Scientist: The target is chalcone isomerase from Brumimicrobium, possibly just one domain of it: MKSKFLLSILTVLFLSVNSSAQEVTVAGATFPTKFKISNQVVEYNGAGLRQKYFFDLYVAALYVPARTNNAQTIIDQNKESAIRLKILSNKVTREKFVETVKDGFATSSEGKATPSEIEAFMKLFNVEFSEGDEVILLYKPESGVEVYFNGKHLGGTKGLEFKKALYGIWLGKTPADEAVKKAMLGKV

The starting minibinder is: MTPRQQQLVNLALQLQRAVIENAGGMEPNPTEEEFKEKYGKQLGKKLTDEDMEFLKSVVKELQ

A model of the two together, with the target as the first chain:
Amino acid sequence: MKSKFLLSILTVLFLSVNSSAQEVTVAGATFPTKFKISNQVVEYNGAGLRQKYFFDLYVAALYVPARTNNAQTIIDQNKESAIRLKILSNKVTREKFVETVKDGFATSSEGKATPSEIEAFMKLFNVEFSEGDEVILLYKPESGVEVYFNGKHLGGTKGLEFKKALYGIWLGKTPADEAVKKAMLGKV
Amino acid sequence: MTPRQQQLVNLALQLQRAVIENAGGMEPNPTEEEFKEKYGKQLGKKLTDEDMEFLKSVVKELQ
């Protein structure tokens, strides 16, 4: 009886490692374990569910070249990286998302984002949001932040300092959601 | 449905409206104890763990 139980536990653990080789699932949203930005492979670092009053809003997943739990390293490094957002709720409209991002820039103490850069960035989101939609905030050292919506390129904003400010919204000292920050960093 | 359960359904609907209208800002979420204290006072009765489980189940249905 006990030896059969131990074999079952080991089998489940082995299958769990194998099943995580391609995708991970967080709150019903699926994310690849890695993908390429230009010639750099970036790896899933962690993902967090944004909730308000127990209502699920979206999942934010972080991708970096080398996994780390150090937020400041991720914010400051000039390397390929991404934040992938999966929309879970119709309460997350384009207007509410843009408003939240604007408030996040105002609260962020990371990097430098000028008012004109913030306004230009917010104007990129000229799309309607639905449940299941994906926003990718992708960083390349040579081109800056590029925004994709369901695979469609919406545009970008140049500069490492702007990227630091944007990432600071989720990963900074006063993040949008502390539980989401911890989860994106791979912390419990 | 008991009168207590009806109070908790009404609270879930209140919270849903708040999420839709105004509560998506950058403020931290309350801890469970802070939540229980605030809404226990509003409902005139301390929120129990059973109340919280029922409330969360209603919220799940309202998603």
């Amino acid at each position: 009886m006990k030896s059969k139980f131990l074999l079952s536990i080991l089998t489940v653990l082995f299958l769990s490692v194998n099943s995580s080789a391609q995708e991970v699932t967080v709150a019903g949203a699926t994310f690849p374990t890695k993908f390429k930005i230009s010639n750099q492979v970036v790896e899933y670092n962690g993902a967090g569910l944004r909730q308000k009053y127990f209502f699920d809003l979206y999942v934010a997943a972080l991708y970096v070249p080398a996994r780390t739990n150090n937020a400041q390293t991720i914010i400051d490094q000039n390397k390929e990286s991404a934040i992938r957002l999966k929309i879970l709720s119709n309460k997350v409209t384009r207007e509410k998302f843009v408003e939240t991002v604007k408030d996040g820039f105002a609260t962020s103490s990371e990097g430098k984002a000028t008012p004109s850069e913030i306004e230009a960035f917010m104007k990129l989101f000229n799309v309607e949001f639905s449940e299941g939609d994906e926003v990718i905030l992708l960083y390349k050292p040579e081109s800056g932040v590029e925004v994709y919506f369901n695979g469609k390129h919406l545009g970008g904003t140049k500069g490492l300092e702007f990227k630091k400010a944007l990432y600071g919204i989720w990963l900074g000292k006063t993040p949008a959601d502390e539980a989401v920050k911890k989860a994106m960093l791979g912390k419990v | 449905m008991t009168p207590r359960q009806q109070q908790l359904v009404n609270l879930a609907l209140q919270l849903q409206r708040a999420v839709i209208e105004n509560a998506g800002g950058m403020e931290p979420n309350p801890t469970e104890e802070e939540f229980k204290e605030k809404y226990g006072k509003q409902l005139g009765k301390k929120l129990t763990d059973e109340d919280m489980e029922f409330l969360k189940s209603v919220v799940k249905e309202l998603q």

Colleague: Nothing here is measured in a lab; every structure and every edit's effect is a computed prediction.

Scientist: The first mutant pairs L15I with K56Y. The binder's Leu15, in helix 1, rests on target Tyr53, and its Lys56, in helix 3, on target Phe54.

Colleague: The pair is predicted to destabilize the complex severely. No reliable pose emerges, so neither edit can be singled out.

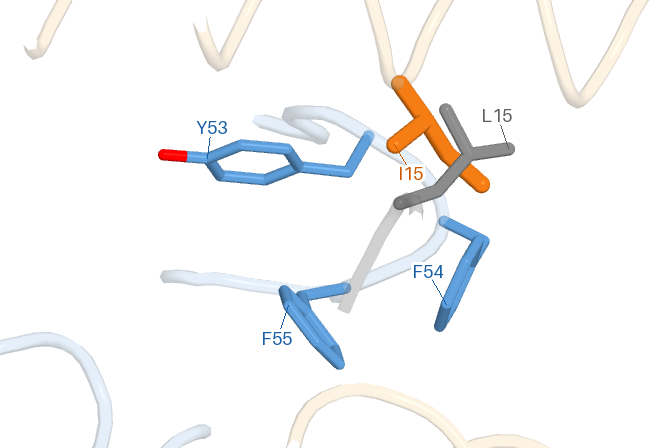
L15I near target Tyr53, Phe54 and Phe55, with the old side chain gray, the new one orange and target residues blue. The close-ups each come from a single predicted structure, whose polar contacts are dashed; the text counts only contacts that most of the models share.

Scientist: What about P28D with N29M, in the binder's loop? Pro28 grazes target Lys52, and Asn29 hydrogen-bonds to target Gln51's backbone.

Colleague: They are computed to be neutral. Asp28 finds no lasting partner, while Met29 lies against target Lys52 and Tyr53. That packing and new backbone bonds to Lys52 may offset the lost bond.

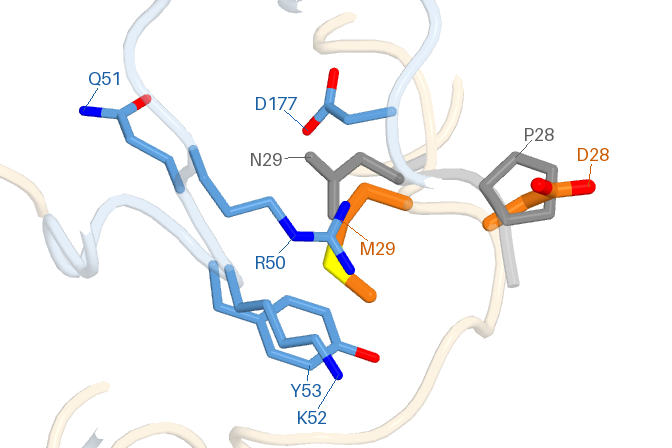
P28D and N29M near target Gln51, Lys52 and Tyr53.

Scientist: And N29D alone, replacing that same partner of target Gln51?

Colleague: Predicted stability hardly moves. Asp29 forms a salt bridge with target Lys52 and bonds to Tyr53's backbone, apparently an even trade.

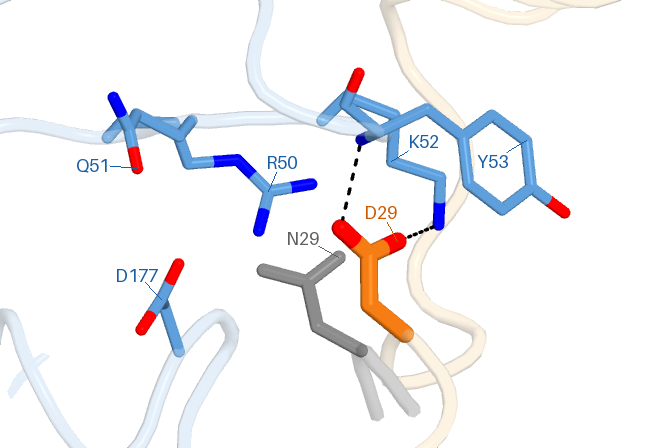
N29D near target Gln51, Lys52 and Tyr53.

Scientist: I20D changes a helix 1 residue that leans on target Lys91.

Colleague: Again, little computed change. Asp20 pairs with Lys91's charge, and its backbone bonds to target Lys96. Lysine offers both a greasy stem and a charged tip, which may explain why either residue serves.

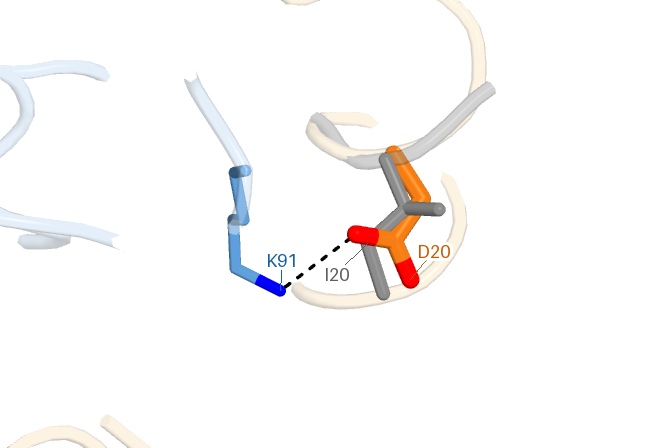
I20D beside target Lys91.

Scientist: A23L enlarges a binder loop residue with no consistent target contact.

Colleague: It is computed to be unfavorable, and the starting design remains the running best. Leu23 reaches target Leu57, Lys91, Val92 and Lys96, but the binder loses Val19's contact with Lys91 and Glu21's bond to Lys96. The bulk probably displaces its neighbors.

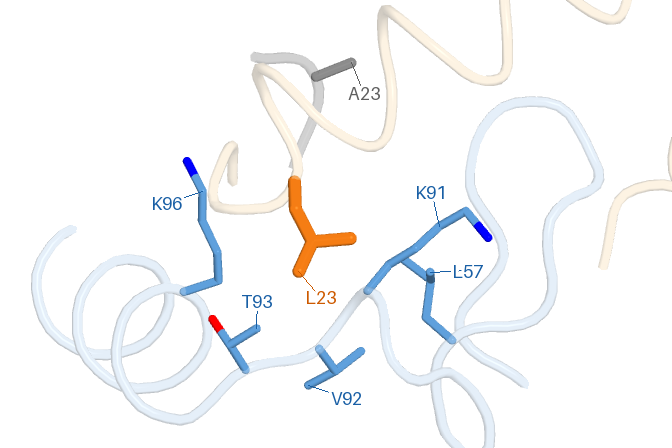
A23L near target Leu57, Lys91, Val92 and Lys96, with the old binder overlaid on the new pose.

Scientist: Next come E27G and P30L. The binder's Glu27 has a salt bridge to target Lys52, while Pro30 has no regular partner.

Colleague: Together they are predicted to stabilize the complex, and both enter the running best. Gly27 only brushes target Arg50, Lys52 and Ala176, and Leu30 makes no lasting contact. A more flexible loop may fit better, though this mutant cannot divide the credit.

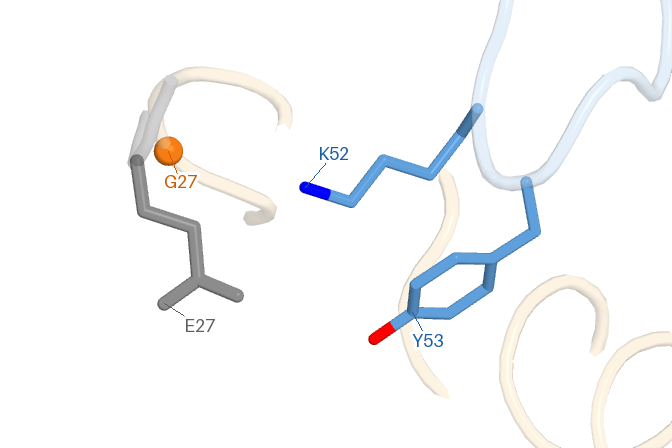
E27G near target Lys52 and Tyr53.

Scientist: How does L15V do, at the binder's contact with target Tyr53?

Colleague: It is computed to be highly unfavorable. Val15 touches target Tyr53 and Phe55, while binder Ala18 loses Tyr53. Valine, like isoleucine, branches next to the backbone, which may suit this helix and its aromatic partner poorly.

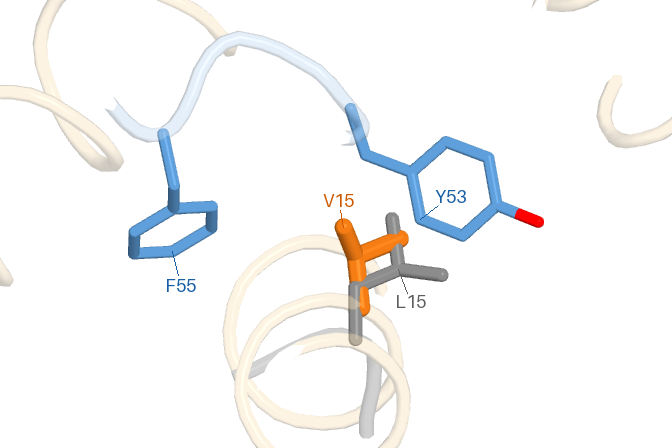
L15V beside target Tyr53 and Phe55.

Scientist: Take M26F with N29L. In the running best, Met26 only skims target Arg50 and Lys52, and Asn29 bonds to target Gln51's backbone.

Colleague: This mutant is predicted to destabilize the complex. Phe26 settles against target Thr100, Asp103, Gly104, Ile169 and Ala176, but Leu29's side chain cannot hydrogen-bond and makes only glancing contacts. Either edit could be responsible.

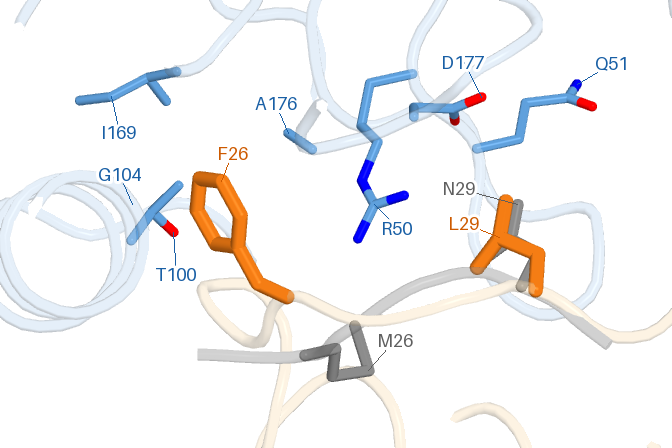
M26F and N29L near target Gln51, Thr100, Gly104, Ile169 and Ala176.

Scientist: G27P replaces the binder glycine that brushes target Arg50, Lys52 and Ala176.

Colleague: The computed effect is strongly unfavorable, although Pro27's backbone bonds to target Lys52. Proline's ring probably forbids a shape the loop needs.

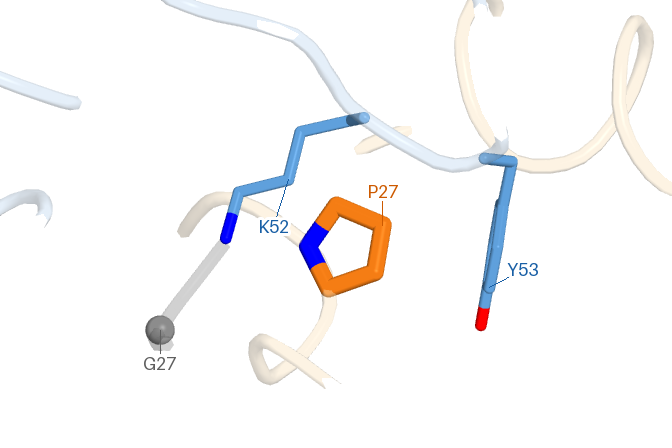
G27P near target Lys52 and Tyr53, with the old binder overlaid on the new pose.

Scientist: Now L15I with Q63F. Leu15 sits on target Tyr53. The binder's terminal Gln63 lies against target Phe55 and Asp56 and bonds to the backbones of Phe54 and Asp56.

Colleague: They are predicted to destabilize the complex greatly, leaving no dependable pose. Phenylalanine cannot make glutamine's side-chain bonds, but L15I, shared with the first mutant, is also suspect.

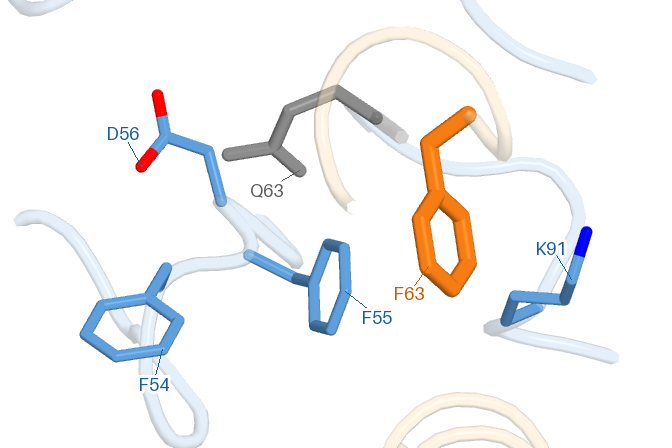
Q63F near target Phe54, Phe55, Asp56 and Lys91.

Scientist: What of A23G? By now the binder's Ala23 rests on target Lys91.

Colleague: That is computed to be favorable and joins the running best. Gly23 scarcely meets target Lys91 and Lys96, but binder Met26 gains target Thr100, and Gly27 forms a backbone-to-backbone bond with target Ala176. Given leucine's result, less bulk here seems to let the loop settle.

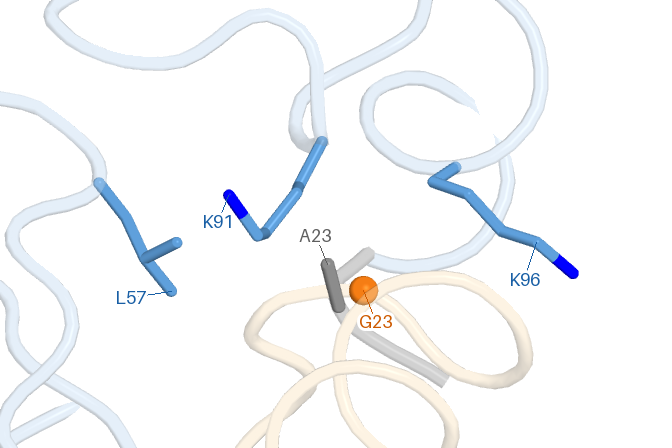
A23G near target Leu57, Lys91 and Lys96.

Scientist: N29D returns on this newer background, where Asn29 still bonds to target Gln51's backbone.

Colleague: This time it is predicted to destabilize the complex sharply. Asp29 forms salt bridges with target Arg50 and Lys52 but sits near the like charge of target Asp177, and binder Gly27's bond to Ala176 disappears. The remodeled loop may steer the acid into a repulsion it previously avoided.

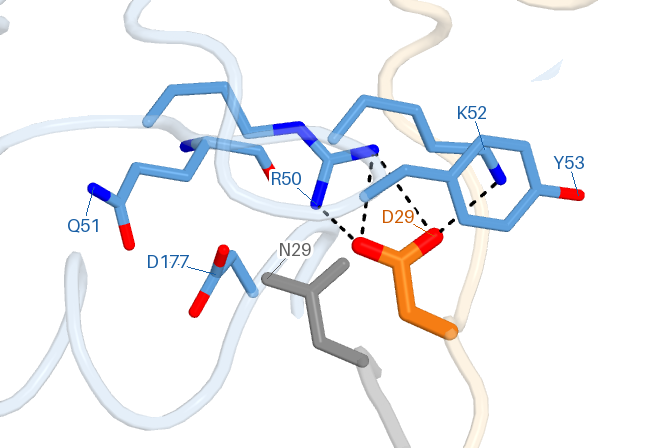
N29D near target Arg50, Gln51, Lys52 and Asp177.

Scientist: N22D alters a helix 1 residue in faint contact with target Lys96.

Colleague: It is predicted to stabilize the complex, so the running best takes it. Asp22 only grazes target Lys96 and Thr100. Elsewhere, binder Val19 gains target Leu57, and Gln63 gains bonds to Phe54 and Lys91. Attraction to nearby lysines might help, though no salt bridge appears.

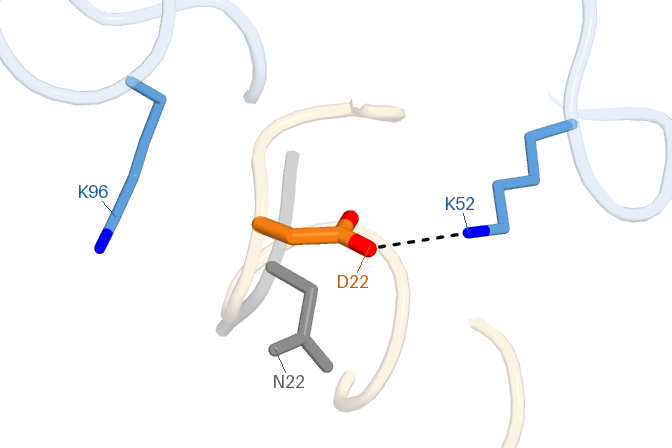
N22D near target Lys52 and Lys96.

Scientist: G27E restores the original glutamate. Gly27's backbone currently bonds to target Arg50 and Ala176.

Colleague: The reversal is computed to be unfavorable. Both bonds give way to one backbone bond with target Lys52, and binder Val19 loses Leu57. As with proline, this suggests the position benefits from glycine's backbone freedom.

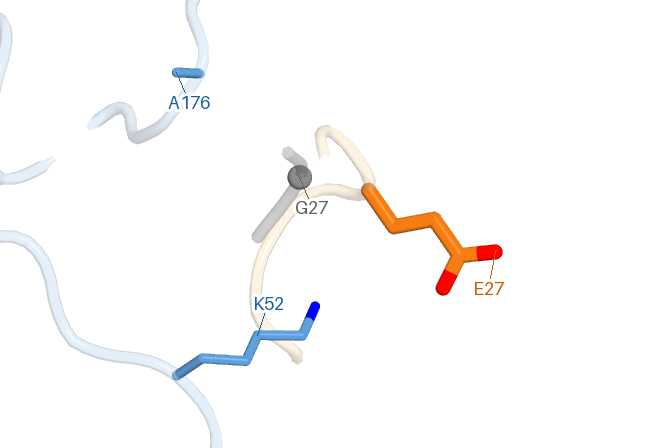
G27E near target Lys52 and Ala176.

Scientist: Consider G25Q with F35G. The binder's Gly25 bonds through its backbone to target Arg50, and Phe35, in helix 2, lies on target Phe54.

Colleague: The prediction is a major destabilization. Gln25 keeps the bond, but Gly35 hardly reaches Phe54, and binder Lys56, Gln63 and Gly27 all lose contacts. Removing the ring and putting glycine in a helix is plausibly costly, though G25Q may contribute.

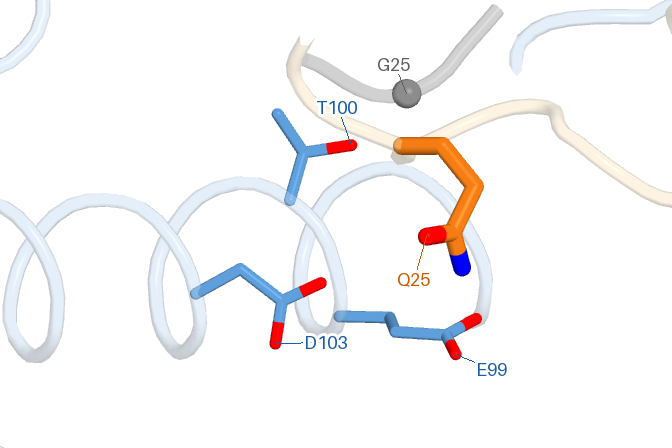
G25Q near target Glu99, Thr100 and Asp103.

Scientist: V19F changes a helix 1 residue nestled among target Lys52, Tyr53, Phe55, Leu57 and Lys91.

Colleague: It is computed to be very unfavorable. Phe19 gains target Ser89 but loses Tyr53, while binder Gly24 and Gly25 lose their bonds to Arg50. The ring is probably too large and shifts the loop.

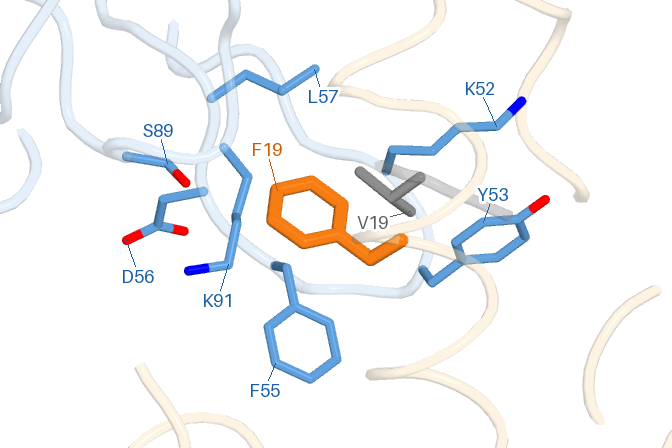
V19F among target Lys52, Tyr53, Phe55, Leu57, Ser89 and Lys91.

Scientist: F35W swaps the binder ring that lies on target Phe54.

Colleague: It is predicted to destabilize the complex substantially. Trp35 touches both target Tyr53 and Phe54, so the contacts don't explain the loss.

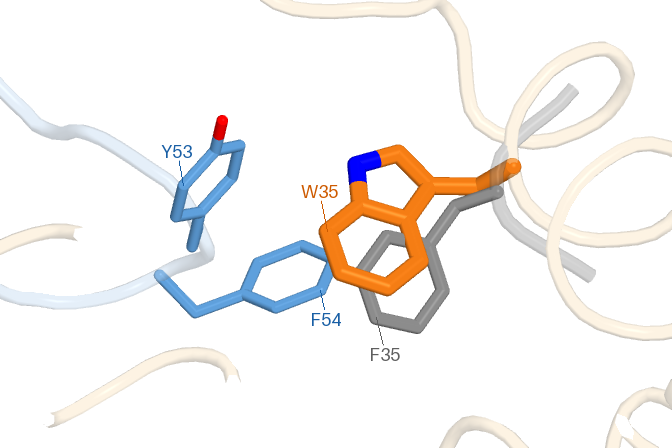
F35W beside target Tyr53 and Phe54.

Scientist: Which design is best overall?

Colleague: The one carrying N22D, A23G, E27G and P30L. It is computed to be far more favorable than the start, with a confidently predicted interface: MTPRQQQLVNLALQLQRAVIEDGGGMGPNLTEEEFKEKYGKQLGKKLTDEDMEFLKSVVKELQ

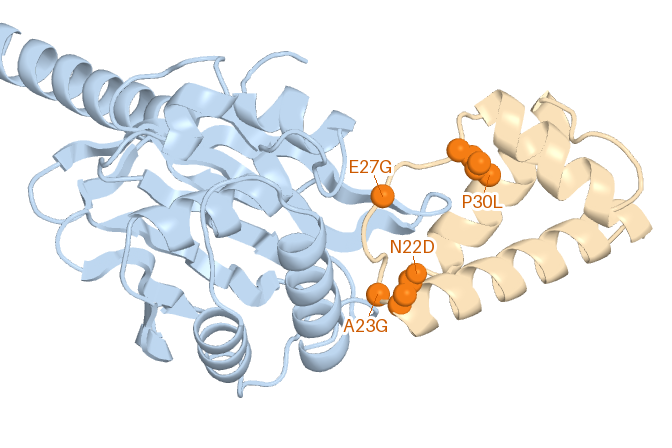
The final complex, with the target pale blue, the binder pale orange and side chains that differ from the start as orange spheres.

Scientist: So what does this target want from a binder?

Colleague: The predictions favor closely fitted hydrophobic side chains around the target's Tyr53, Phe54 and Phe55: leucine at binder position 15, compact valine at 19 and phenylalanine at 35. Helix 3 backs these up, with Gln63 at its end bonding to the target's backbone.

They also favor a glycine-rich binder loop. Gly23 appears to leave room, while the backbones of Gly24, Gly25 and Gly27 bond to target Arg50, and Gly27 also to Ala176. Met26 rests on target Thr100, Gly104, Ile169 and Ala176. Aspartate is preferred at binder position 22, near target Lys96, and uncharged Asn29 suits target Gln51's backbone.

They argue against branching next to the backbone at binder position 15, extra bulk at 19, 23 or 35, proline or glutamate at 27, and aspartate at 29 in the remodeled loop. Added contacts or salt bridges alone do not promise a better predicted complex.